Antibody Fv variants against ribosomal protein bL21

The target was bacterial large ribosomal subunit protein bL21: MYAIIKTGGKQYRVEENAIIEIEQLSAGKGDEVRLDVMLLGTDEGVKIGTPLVQGAQVIGKVLDHFRGEKINGFTYKSKKNIQRHFGHRQSLSRVKIEKIEVGK

The starting Fv, numbered sequentially along each chain, was: VH: EVQLVESGAEVKKPGSSVKVSCKASGGSFRDSAISWVRQAPGQGLEWMGRITLNSGFTRYAQKFQGRVTITADESTSTAYMELSSLRSEDTAVYYCARKLKSDDGFILIYWGQGTTVTVSS VL: QSALTQPASVSGSLGQSVTISCTGTSSDVENLDDVSWYQQHPGKAPNLMIYDDDRASGVSNRFSGSKSGNTASLTISGLQAEDEADYYCSSETKSGNDVFGGGTKLTVL

Co-folded model of the target and the binder:
């Protein structure tokens, strides 16, 4: 069984016990979080959300927070946005997928 | 605009309980974590516990385990902290602090104005 | 008491720079990965100044955060009278609790 979750504007394909690195969450280290399910794949078929699969949720545990690699160089001509993010590291959370719940 | 408004000052007798509210506005309430932090007169900040709003998960400092209960009501965007078996050492200002992420991906932390709880006989 | 140690007080003259340290004193706070810094004026709630090394919205670039090993630092350059306040660091422990340093009173001379 797998799920497609959406968090931080990105989608992730996950199974139970997977560890994912996502946009940092407000939850603290060791805290339980619930992640929105866009699609649920089971042995009985695929459930597609509109946009979320009703009653489904993914239960995760925050393992830690960390910084990604620095963003170097310019991608766009907008110096204001580029200057703010130049040398900036992305704030991430490492999350273990504890359980994929299929609701009613 | 993010705002946190706490309930009014309380005067309590030893052995009673107090329940302080923290009404949040602005941003996604569900995507927040809310901590309760107290400050006794002339003293520093002391973390009491946290609730992760999307899961309802709570964590308490060992010092307060068994006396503190943190809850939330998503329909009113309000978090609560209840402290039982009050004693004079619990006289303090009680703050709620809300952690959330901005649209730009920065971590933001906002504080309520504080609730003064006085425990006296 | 606190697993984070700060000096009780620091002082500096107008226009100078000061640095306030925050050191983990137990194995529970060895990695200060998300240290935050708060300013508190008398009678007021704390305000976030720095989260890790990111300044909070509206905070002057005179404030900066850094860390090395188990010590985080808040540096305030170009000291102004309104900088006189109490300053607290905070971090998560390995067990997932938050902890605050004991606070530092900054006096501007």
């Amino acid at each position: 069984m797998y799920a497609i979750i959406k968090t931080g504007g990105k989608q992730y394909r996950v199974e139970e016990n997977a560890i994912i690195e996502i946009e940092q969450l407000s939850a603290g280290k060791g805290d339980e979080v619930r992640l929105d399910v866009m699609l649920l794949g089971t042995d009985e078929g695929v459930k597609i959300g509109t946009p979320l699969v009703q009653g489904a949720q993914v239960i995760g545990k925050v393992l830690d927070h960390f910084r990604g690699e620095k963003i170097n160089g310019f991608t766009y001509k907008s110096k204001k946005n580029i200057q703010r993010h130049f040398g900036h590291r992305q704030s991430l959370s490492r999350v273990k997928i504890e359980k994929i719940e299929v609701g009613k | 605009e993010v705002q946190l408004v706490e309930s009014g000052a309380e005067v309590k007798k030893p052995g009673s309980s107090v329940k302080v509210s923290c009404k949040a506005s602005g941003g996604s309430f569900r995507d927040s974590a809310i901590s309760w932090v107290r400050q006794a007169p002339g003293q520093g900040l002391e973390w009491m516990g946290r609730i992760t709003l999307n899961s309802g998960f709570t964590r308490y400092a060992q010092k307060f385990q068994g006396r503190v209960t943190i809850t939330a009501d998503e329909s009113t965007s309000t978090a609560y902290m209840e402290l039982s078996s009050l004693r004079s050492e619990d006289t303090a200002v009680y703050y709620c602090a809300r952690k959330l992420k901005s649209d730009d991906g920065f971590i933001l932390i906002y504080w309520g104005q504080g609730t003064t709880v006085t425990v006296s006989s | 008491q606190s697993a984070l140690t700060q000096p009780a007080s620091v002082s500096g003259s107008l226009g100078q720079s000061v640095t306030i340290s925050c050191t983990g004193t137990s194995s529970d706070v060895e990695n200060l990965d998300d240290v935050s810094w708060y300013q508190q004026h008398p009678g007021k709630a704390p305000n976030l100044m720095i989260y890790d090394d990111d300044r909070a919205s509206g905070v002057s670039n005179r404030f900066s955060g850094s860390k090395s090993g188990n010590t985080a630092s808040l540096t305030i350059s170009g000291l102004q009278a309104e900088d006189e306040a109490d300053y607290y660091c905070s971090s998560e422990t390995k067990s997932g609790n938050d902890v605050f340093g004991g606070g530092t009173k900054l006096t501007v001379l």

All structures and outcomes came from comparing computer predictions, and none was measured.

In round 1, light D34N was predicted to be helpful and became the running best. The CDR-L1 aspartate had only grazed target His65, and the asparagine grazed Gln24 as well. Such faint contacts explained little, though removing a negative charge may have mattered.

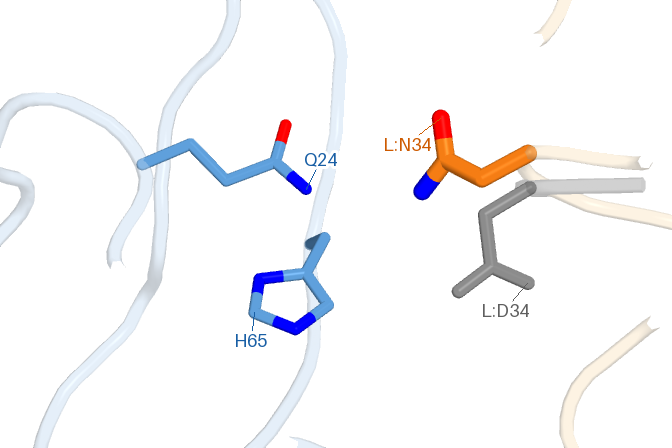
Light D34N near target Gln24 and His65, with the old side chain gray, the new one orange and target residues blue. Dashes in these pictures mark polar contacts in a single prediction; the text counts only contacts that most of the models share.

In round 2, heavy K101Y was expected to hurt and was dropped. The CDR-H3 lysine had formed a salt bridge with target Glu23. Tyrosine instead hydrogen-bonded to target Gln24 and lay against Gln24 and Leu25, while heavy Ile107 lost its contact with Gln24. The ring apparently did not repay what it displaced.

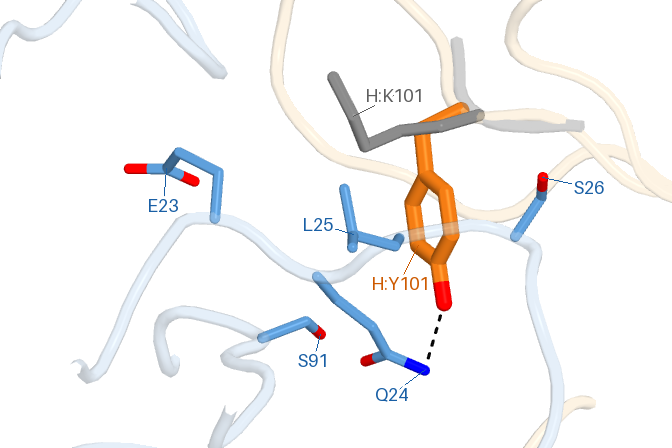
Heavy K101Y with target Glu23, Gln24, Leu25 and Ser26.

Round 3, heavy F106P, left computed binding about level and was not kept. The phenylalanine had rested against target Arg84 and His88, whereas proline only brushed Arg84. New packing of heavy Asp103 against target Gly8 and Gly9 may have compensated.

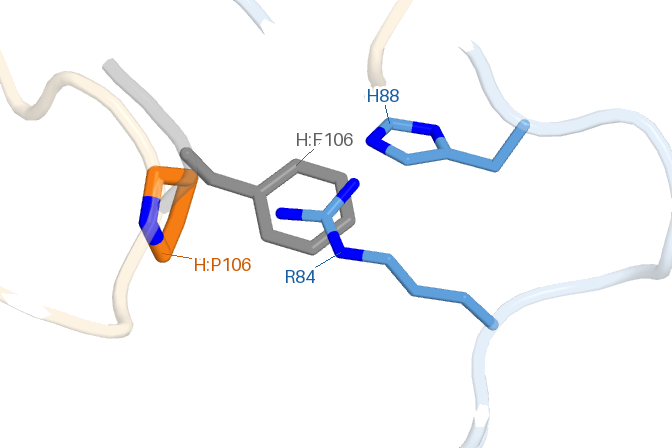
Heavy F106P with target Arg84 and His88.

In round 4, light T93Y was predicted to be harmless but no gain, so the running best stood. Either CDR-L3 side chain only skimmed target Lys29, although light Glu92 lost its packing against target Gly28.

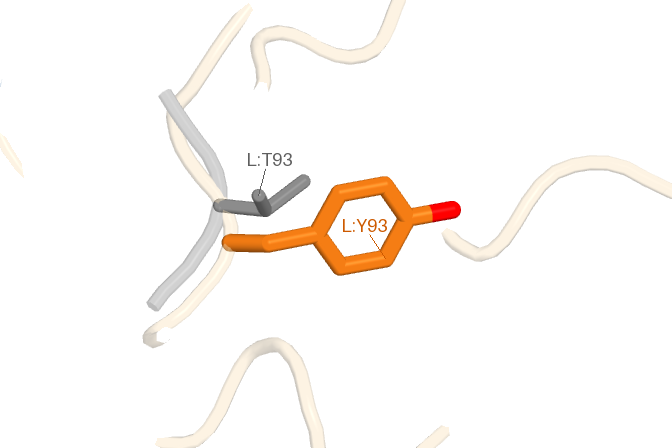
Light T93Y, with no target residue near enough to draw.

In round 5, heavy R59N + heavy K99N + light R55E + light S57Q sent computed binding far down and was discarded. Heavy Arg59 had bonded to the target's Gly30 backbone and paired with its Asp31, and heavy Lys99 had leaned on target Ser26. The light residues had been marginal, which suggested the heavy mutations mattered more, but the variant could not be placed reliably.

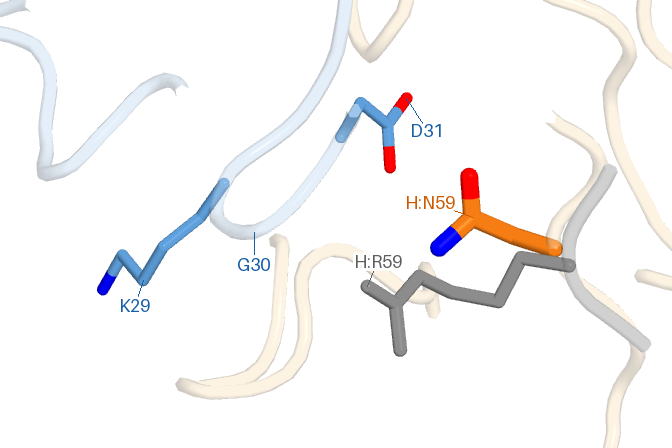
Heavy R59N laid onto the earlier design's pose, with target Lys29, Gly30 and Asp31.

Round 6, heavy A33V + heavy R50E + light Y51R + light R55K, was computed to be highly unfavorable and was dropped. Heavy Ala33 had contacted target Ser26, heavy Arg50 had paired with target Asp31, and light Tyr51, in the framework, had hydrogen-bonded to target Gln24. Glutamate facing that aspartate could have been repelled, but no trustworthy pose emerged to show it.

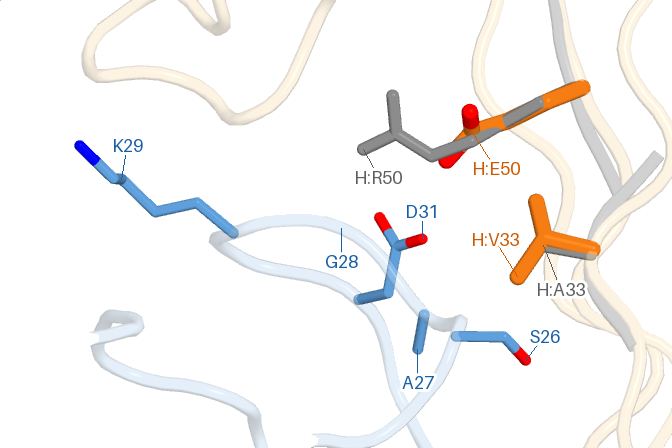
Heavy R50E + heavy A33V laid onto the earlier design's pose, with target Ser26, Ala27 and Asp31.

In round 7, heavy R30S + S55M + D104N + F106D was predicted to bind more weakly and was set aside. Heavy Ser30 lost the salt bridge to target Asp36. Heavy Met55 extended its packing to target Arg34 and Ile59 but gave up serine's hydrogen bond to the Glu32 backbone. Neither new CDR-H3 residue held a steady contact. The lost polar interactions may have outweighed the added packing.

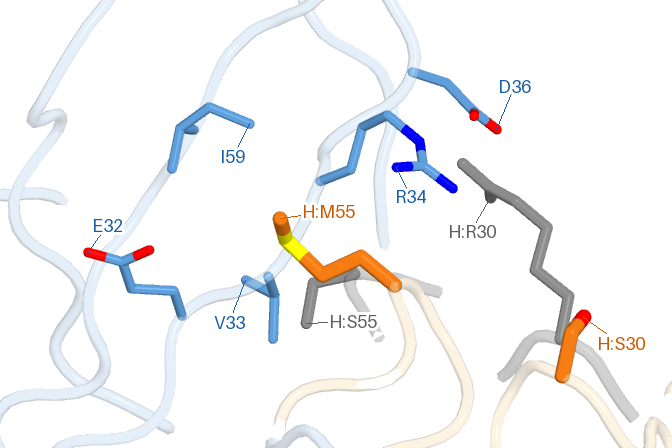
Heavy S55M + heavy R30S with target Glu32, Val33, Arg34, Asp36 and Ile59.

In round 8, heavy A33I + heavy F57H + heavy D104Q + light N34T was predicted to be harmful and was not kept. Heavy His57 added a hydrogen bond to target Asp31, but heavy Ile33 lost the backbone bond to target Ser26, and the other mutated residues had no stable contact. Heavy Arg59 also let go of target Gly30, and heavy Lys99 of target Ser26, suggesting a poorer fit along that stretch.

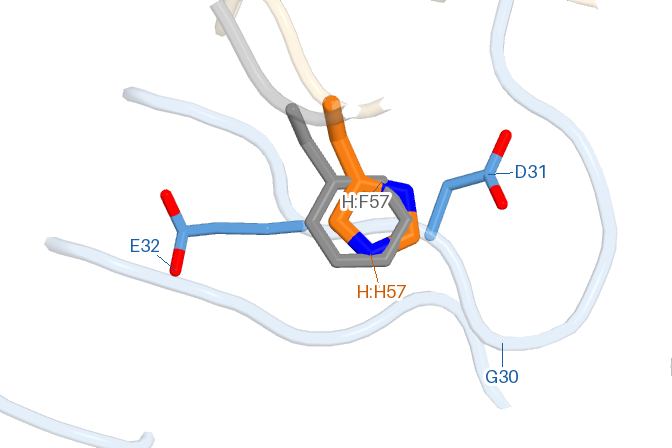
Heavy F57H with target Gly30, Asp31 and Glu32.

In round 9, heavy T52V + heavy L53V + light E92R raised computed binding and became the running best. In CDR-H2, Val52 exchanged a hydrogen bond to target Asp31 for packing, while Val53, like the leucine, made no lasting contact. Light Arg92 bonded to the backbone of target Gly28 and Lys29 and paired with Asp31. Heavy Asn54, Lys99 and Lys101 gained bonds to the target backbone, although heavy Ala33 lost its own. No single mutation could be credited.

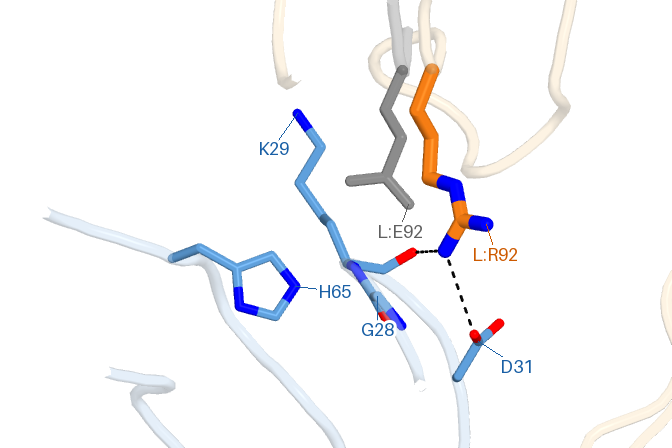
Light E92R with target Gly28, Lys29, Asp31 and His65.

Round 10, heavy L100M, was computed to be neutral and was not adopted. Both side chains merely brushed target Ser26. Heavy Lys101 lost its salt bridge to target Glu23, suggesting that this loss alone did not explain round 2.

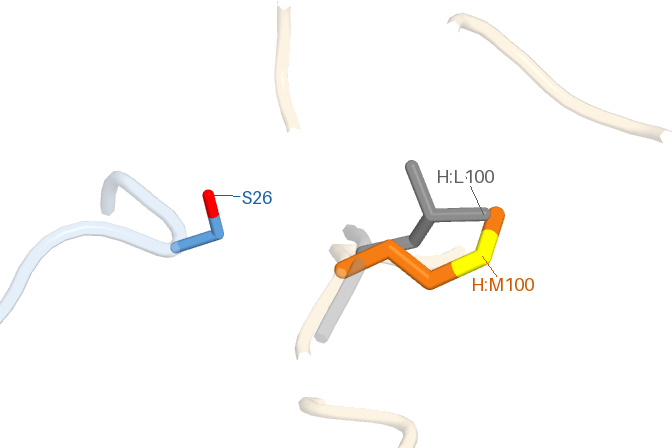
Heavy L100M with target Ser26.

In round 11, light R92Q made little difference to computed binding, so arginine stayed. Glutamine lost the salt bridge to target Asp31 but kept the packing against Gly28 and Lys29 and the bond to the Lys29 backbone, while heavy Ala33 regained its hold on target Ser26. A positive charge at light 92 therefore seemed dispensable.

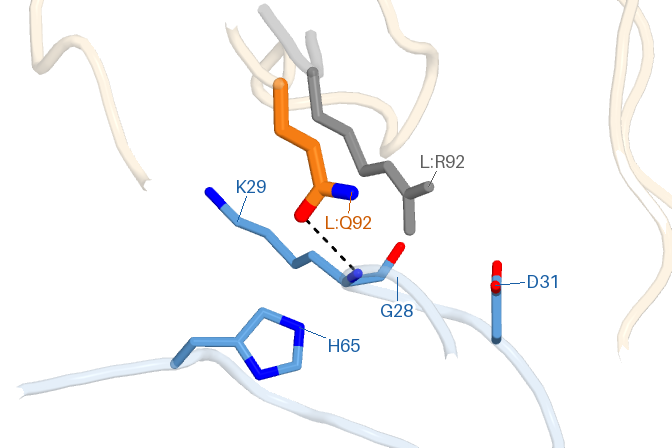
Light R92Q with target Gly28, Lys29, Asp31 and His65.

In round 12, heavy N54S + heavy S55M + light N34H + light D53N was expected to hurt badly and was discarded. The heavy mutations removed hydrogen bonds to the backbone of target Arg34 and Glu32, and light Asn53 lost the salt bridge to target Arg67. Light His34 engaged target Gly28, Lys29 and His65, but apparently could not make up the loss.

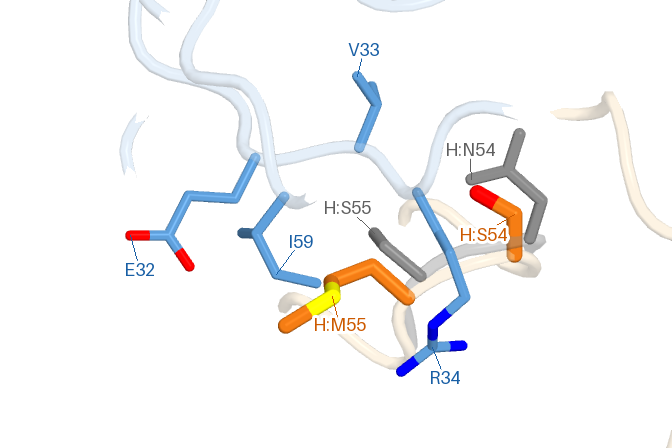
Heavy S55M + heavy N54S with target Glu32, Val33, Arg34 and Ile59.

Round 13, light D33S, left computed binding essentially unchanged and was not kept. Serine gave up a salt bridge to target Lys29. Such pairs often contribute little when water competes for both charges, which may have applied here.

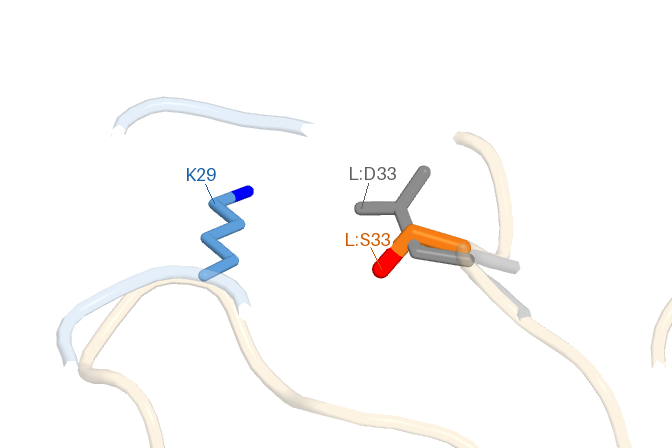
Light D33S with target Lys29.

With heavy S32Y + light N34Q + light D53W + light R92H in round 14, computed binding went down and the running best stood. Light His92 lost hold of target Gly28, Lys29 and Asp31, and light Trp53 replaced the salt bridge to target Arg67 with packing. Heavy Tyr32 stayed peripheral, while light Gln34 settled against target His65. The losses at light 53 and 92 were plausible causes, though neither was isolated.

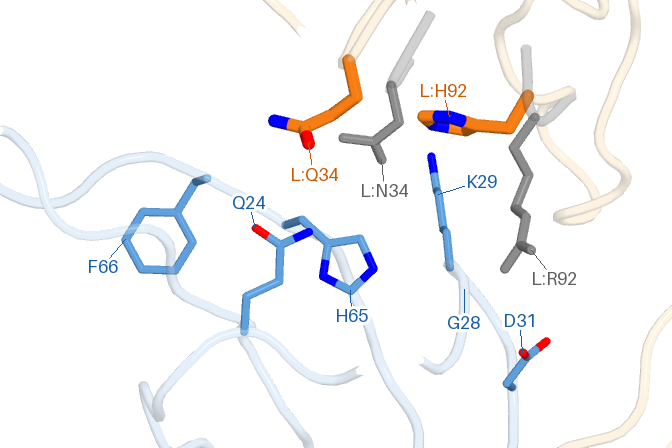
Light R92H + light N34Q with target Gly28, Lys29, Asp31 and His65.

In round 15, heavy R50K + V52Y + N54Q + F57R was predicted to bind far more weakly and was dropped. The replaced CDR-H2 residues had covered target Ala27, Gly30, Asp31, Glu32 and Arg34. Larger side chains at heavy 52 and 54 may have crowded this patch, but the pose was too uncertain to tell.

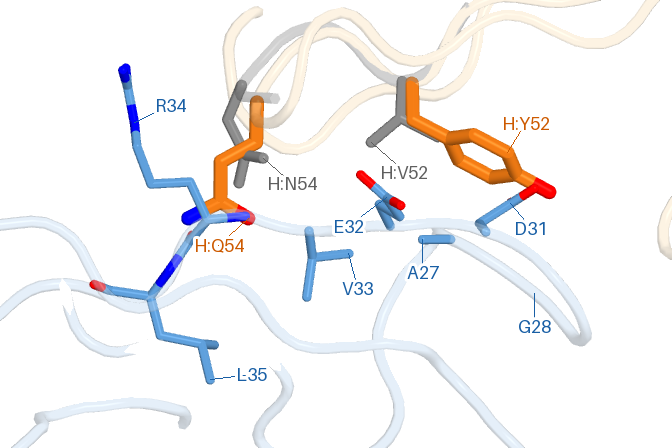
Heavy V52Y + heavy N54Q laid onto the earlier design's pose, with target Ala27, Asp31, Glu32 and Arg34.

Round 16, heavy R30G + heavy F57L + light D52Q, was computed to be strongly unfavorable and was discarded. Heavy Gly30 removed a like-charge approach to target Arg34 but also the salt bridge to Asp36. Heavy Leu57 reached only target Glu32, where the flat ring had also covered Gly30 and Asp31. Light 52 made only glancing contact before and after, so the heavy mutations seemed likelier causes.

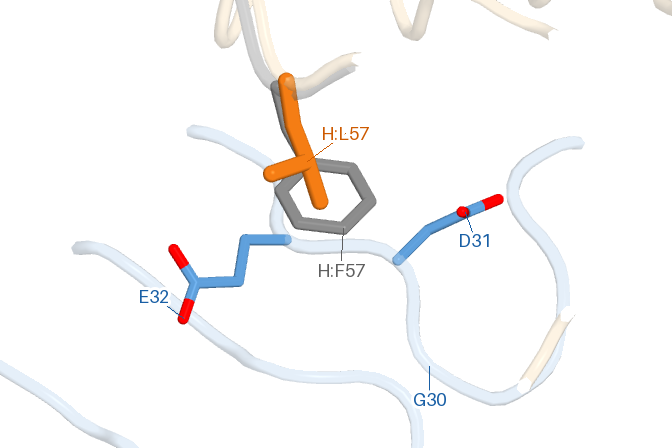
Heavy F57L with target Gly30, Asp31 and Glu32.

In round 17, heavy A33T + heavy F106K + heavy I107M + light R92E was predicted to bind more tightly and became the running best. Heavy Thr33, in CDR-H1, hydrogen-bonded to the side chain of target Ser26 and the backbone of Ser26 and Ala27, where alanine had by then made only faint contact. Heavy Met107 spanned target Gln24 and Ser26, while heavy Lys106 had no steady partner. Light Glu92 kept its hold on target Gly28 and Lys29, and heavy Arg59 took over its predecessor's pairing with target Asp31. Closer engagement of target Ser26 was a plausible reason, though the mutations were not separated.

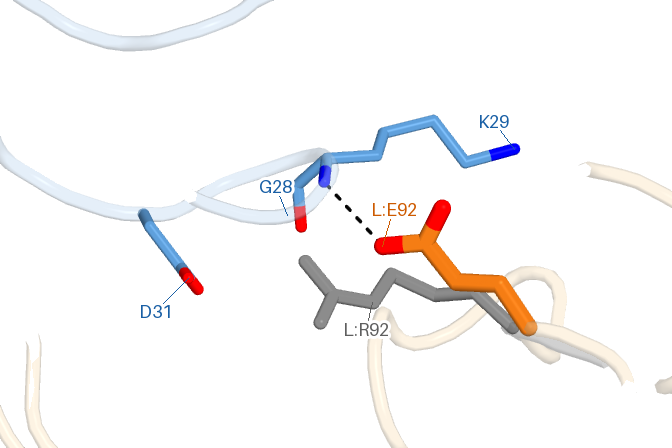
Light R92E with target Gly28, Lys29 and Asp31.

The round 17 design was the overall best, with a confidently modelled interface and computed binding far above the start. It carried heavy A33T + T52V + L53V + F106K + I107M and light D34N, with light 92 back at glutamate.

Its sequence was: VH: EVQLVESGAEVKKPGSSVKVSCKASGGSFRDSTISWVRQAPGQGLEWMGRIVVNSGFTRYAQKFQGRVTITADESTSTAYMELSSLRSEDTAVYYCARKLKSDDGKMLIYWGQGTTVTVSS VL: QSALTQPASVSGSLGQSVTISCTGTSSDVENLDNVSWYQQHPGKAPNLMIYDDDRASGVSNRFSGSKSGNTASLTISGLQAEDEADYYCSSETKSGNDVFGGGTKLTVL

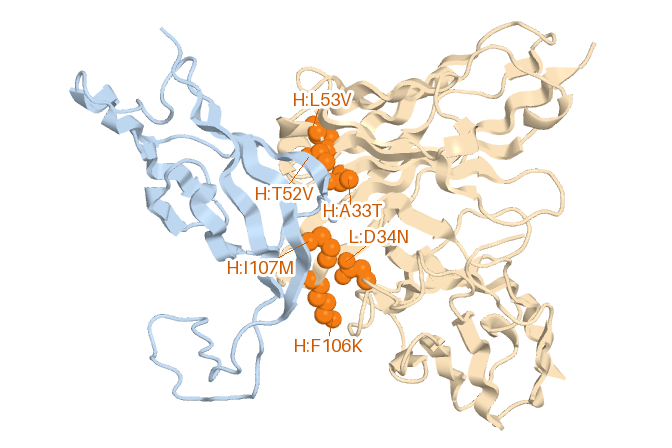
The final complex, with the target pale blue, the binder pale orange and side chains that differ from the start as orange spheres.

Overall, the predictions favored a binder that followed the target from Gln24 to Arg34, bonding to its backbone. In the best design, that meant small polar side chains at heavy 33, 54 and 55, compact valine at heavy 52, phenylalanine at heavy 57 and flexible methionine at heavy 107. Long polar side chains suited light 92 regardless of charge, and light 34 did better with asparagine than aspartate. The predictions also favored keeping heavy Arg50 and Arg59 by target Asp31, heavy Arg30 by target Asp36, heavy Lys101 by target Glu23 and Gln24, and light Asp53 by target Arg67. Heavy 100 and 106 and light 33 and 93 tolerated change. The predictions disfavored stripping those CDR-H2 arginines, adding bulk at heavy 52, 54 or 55, and placing tyrosine at heavy 101, although all but the last of these warnings rested on combined mutations.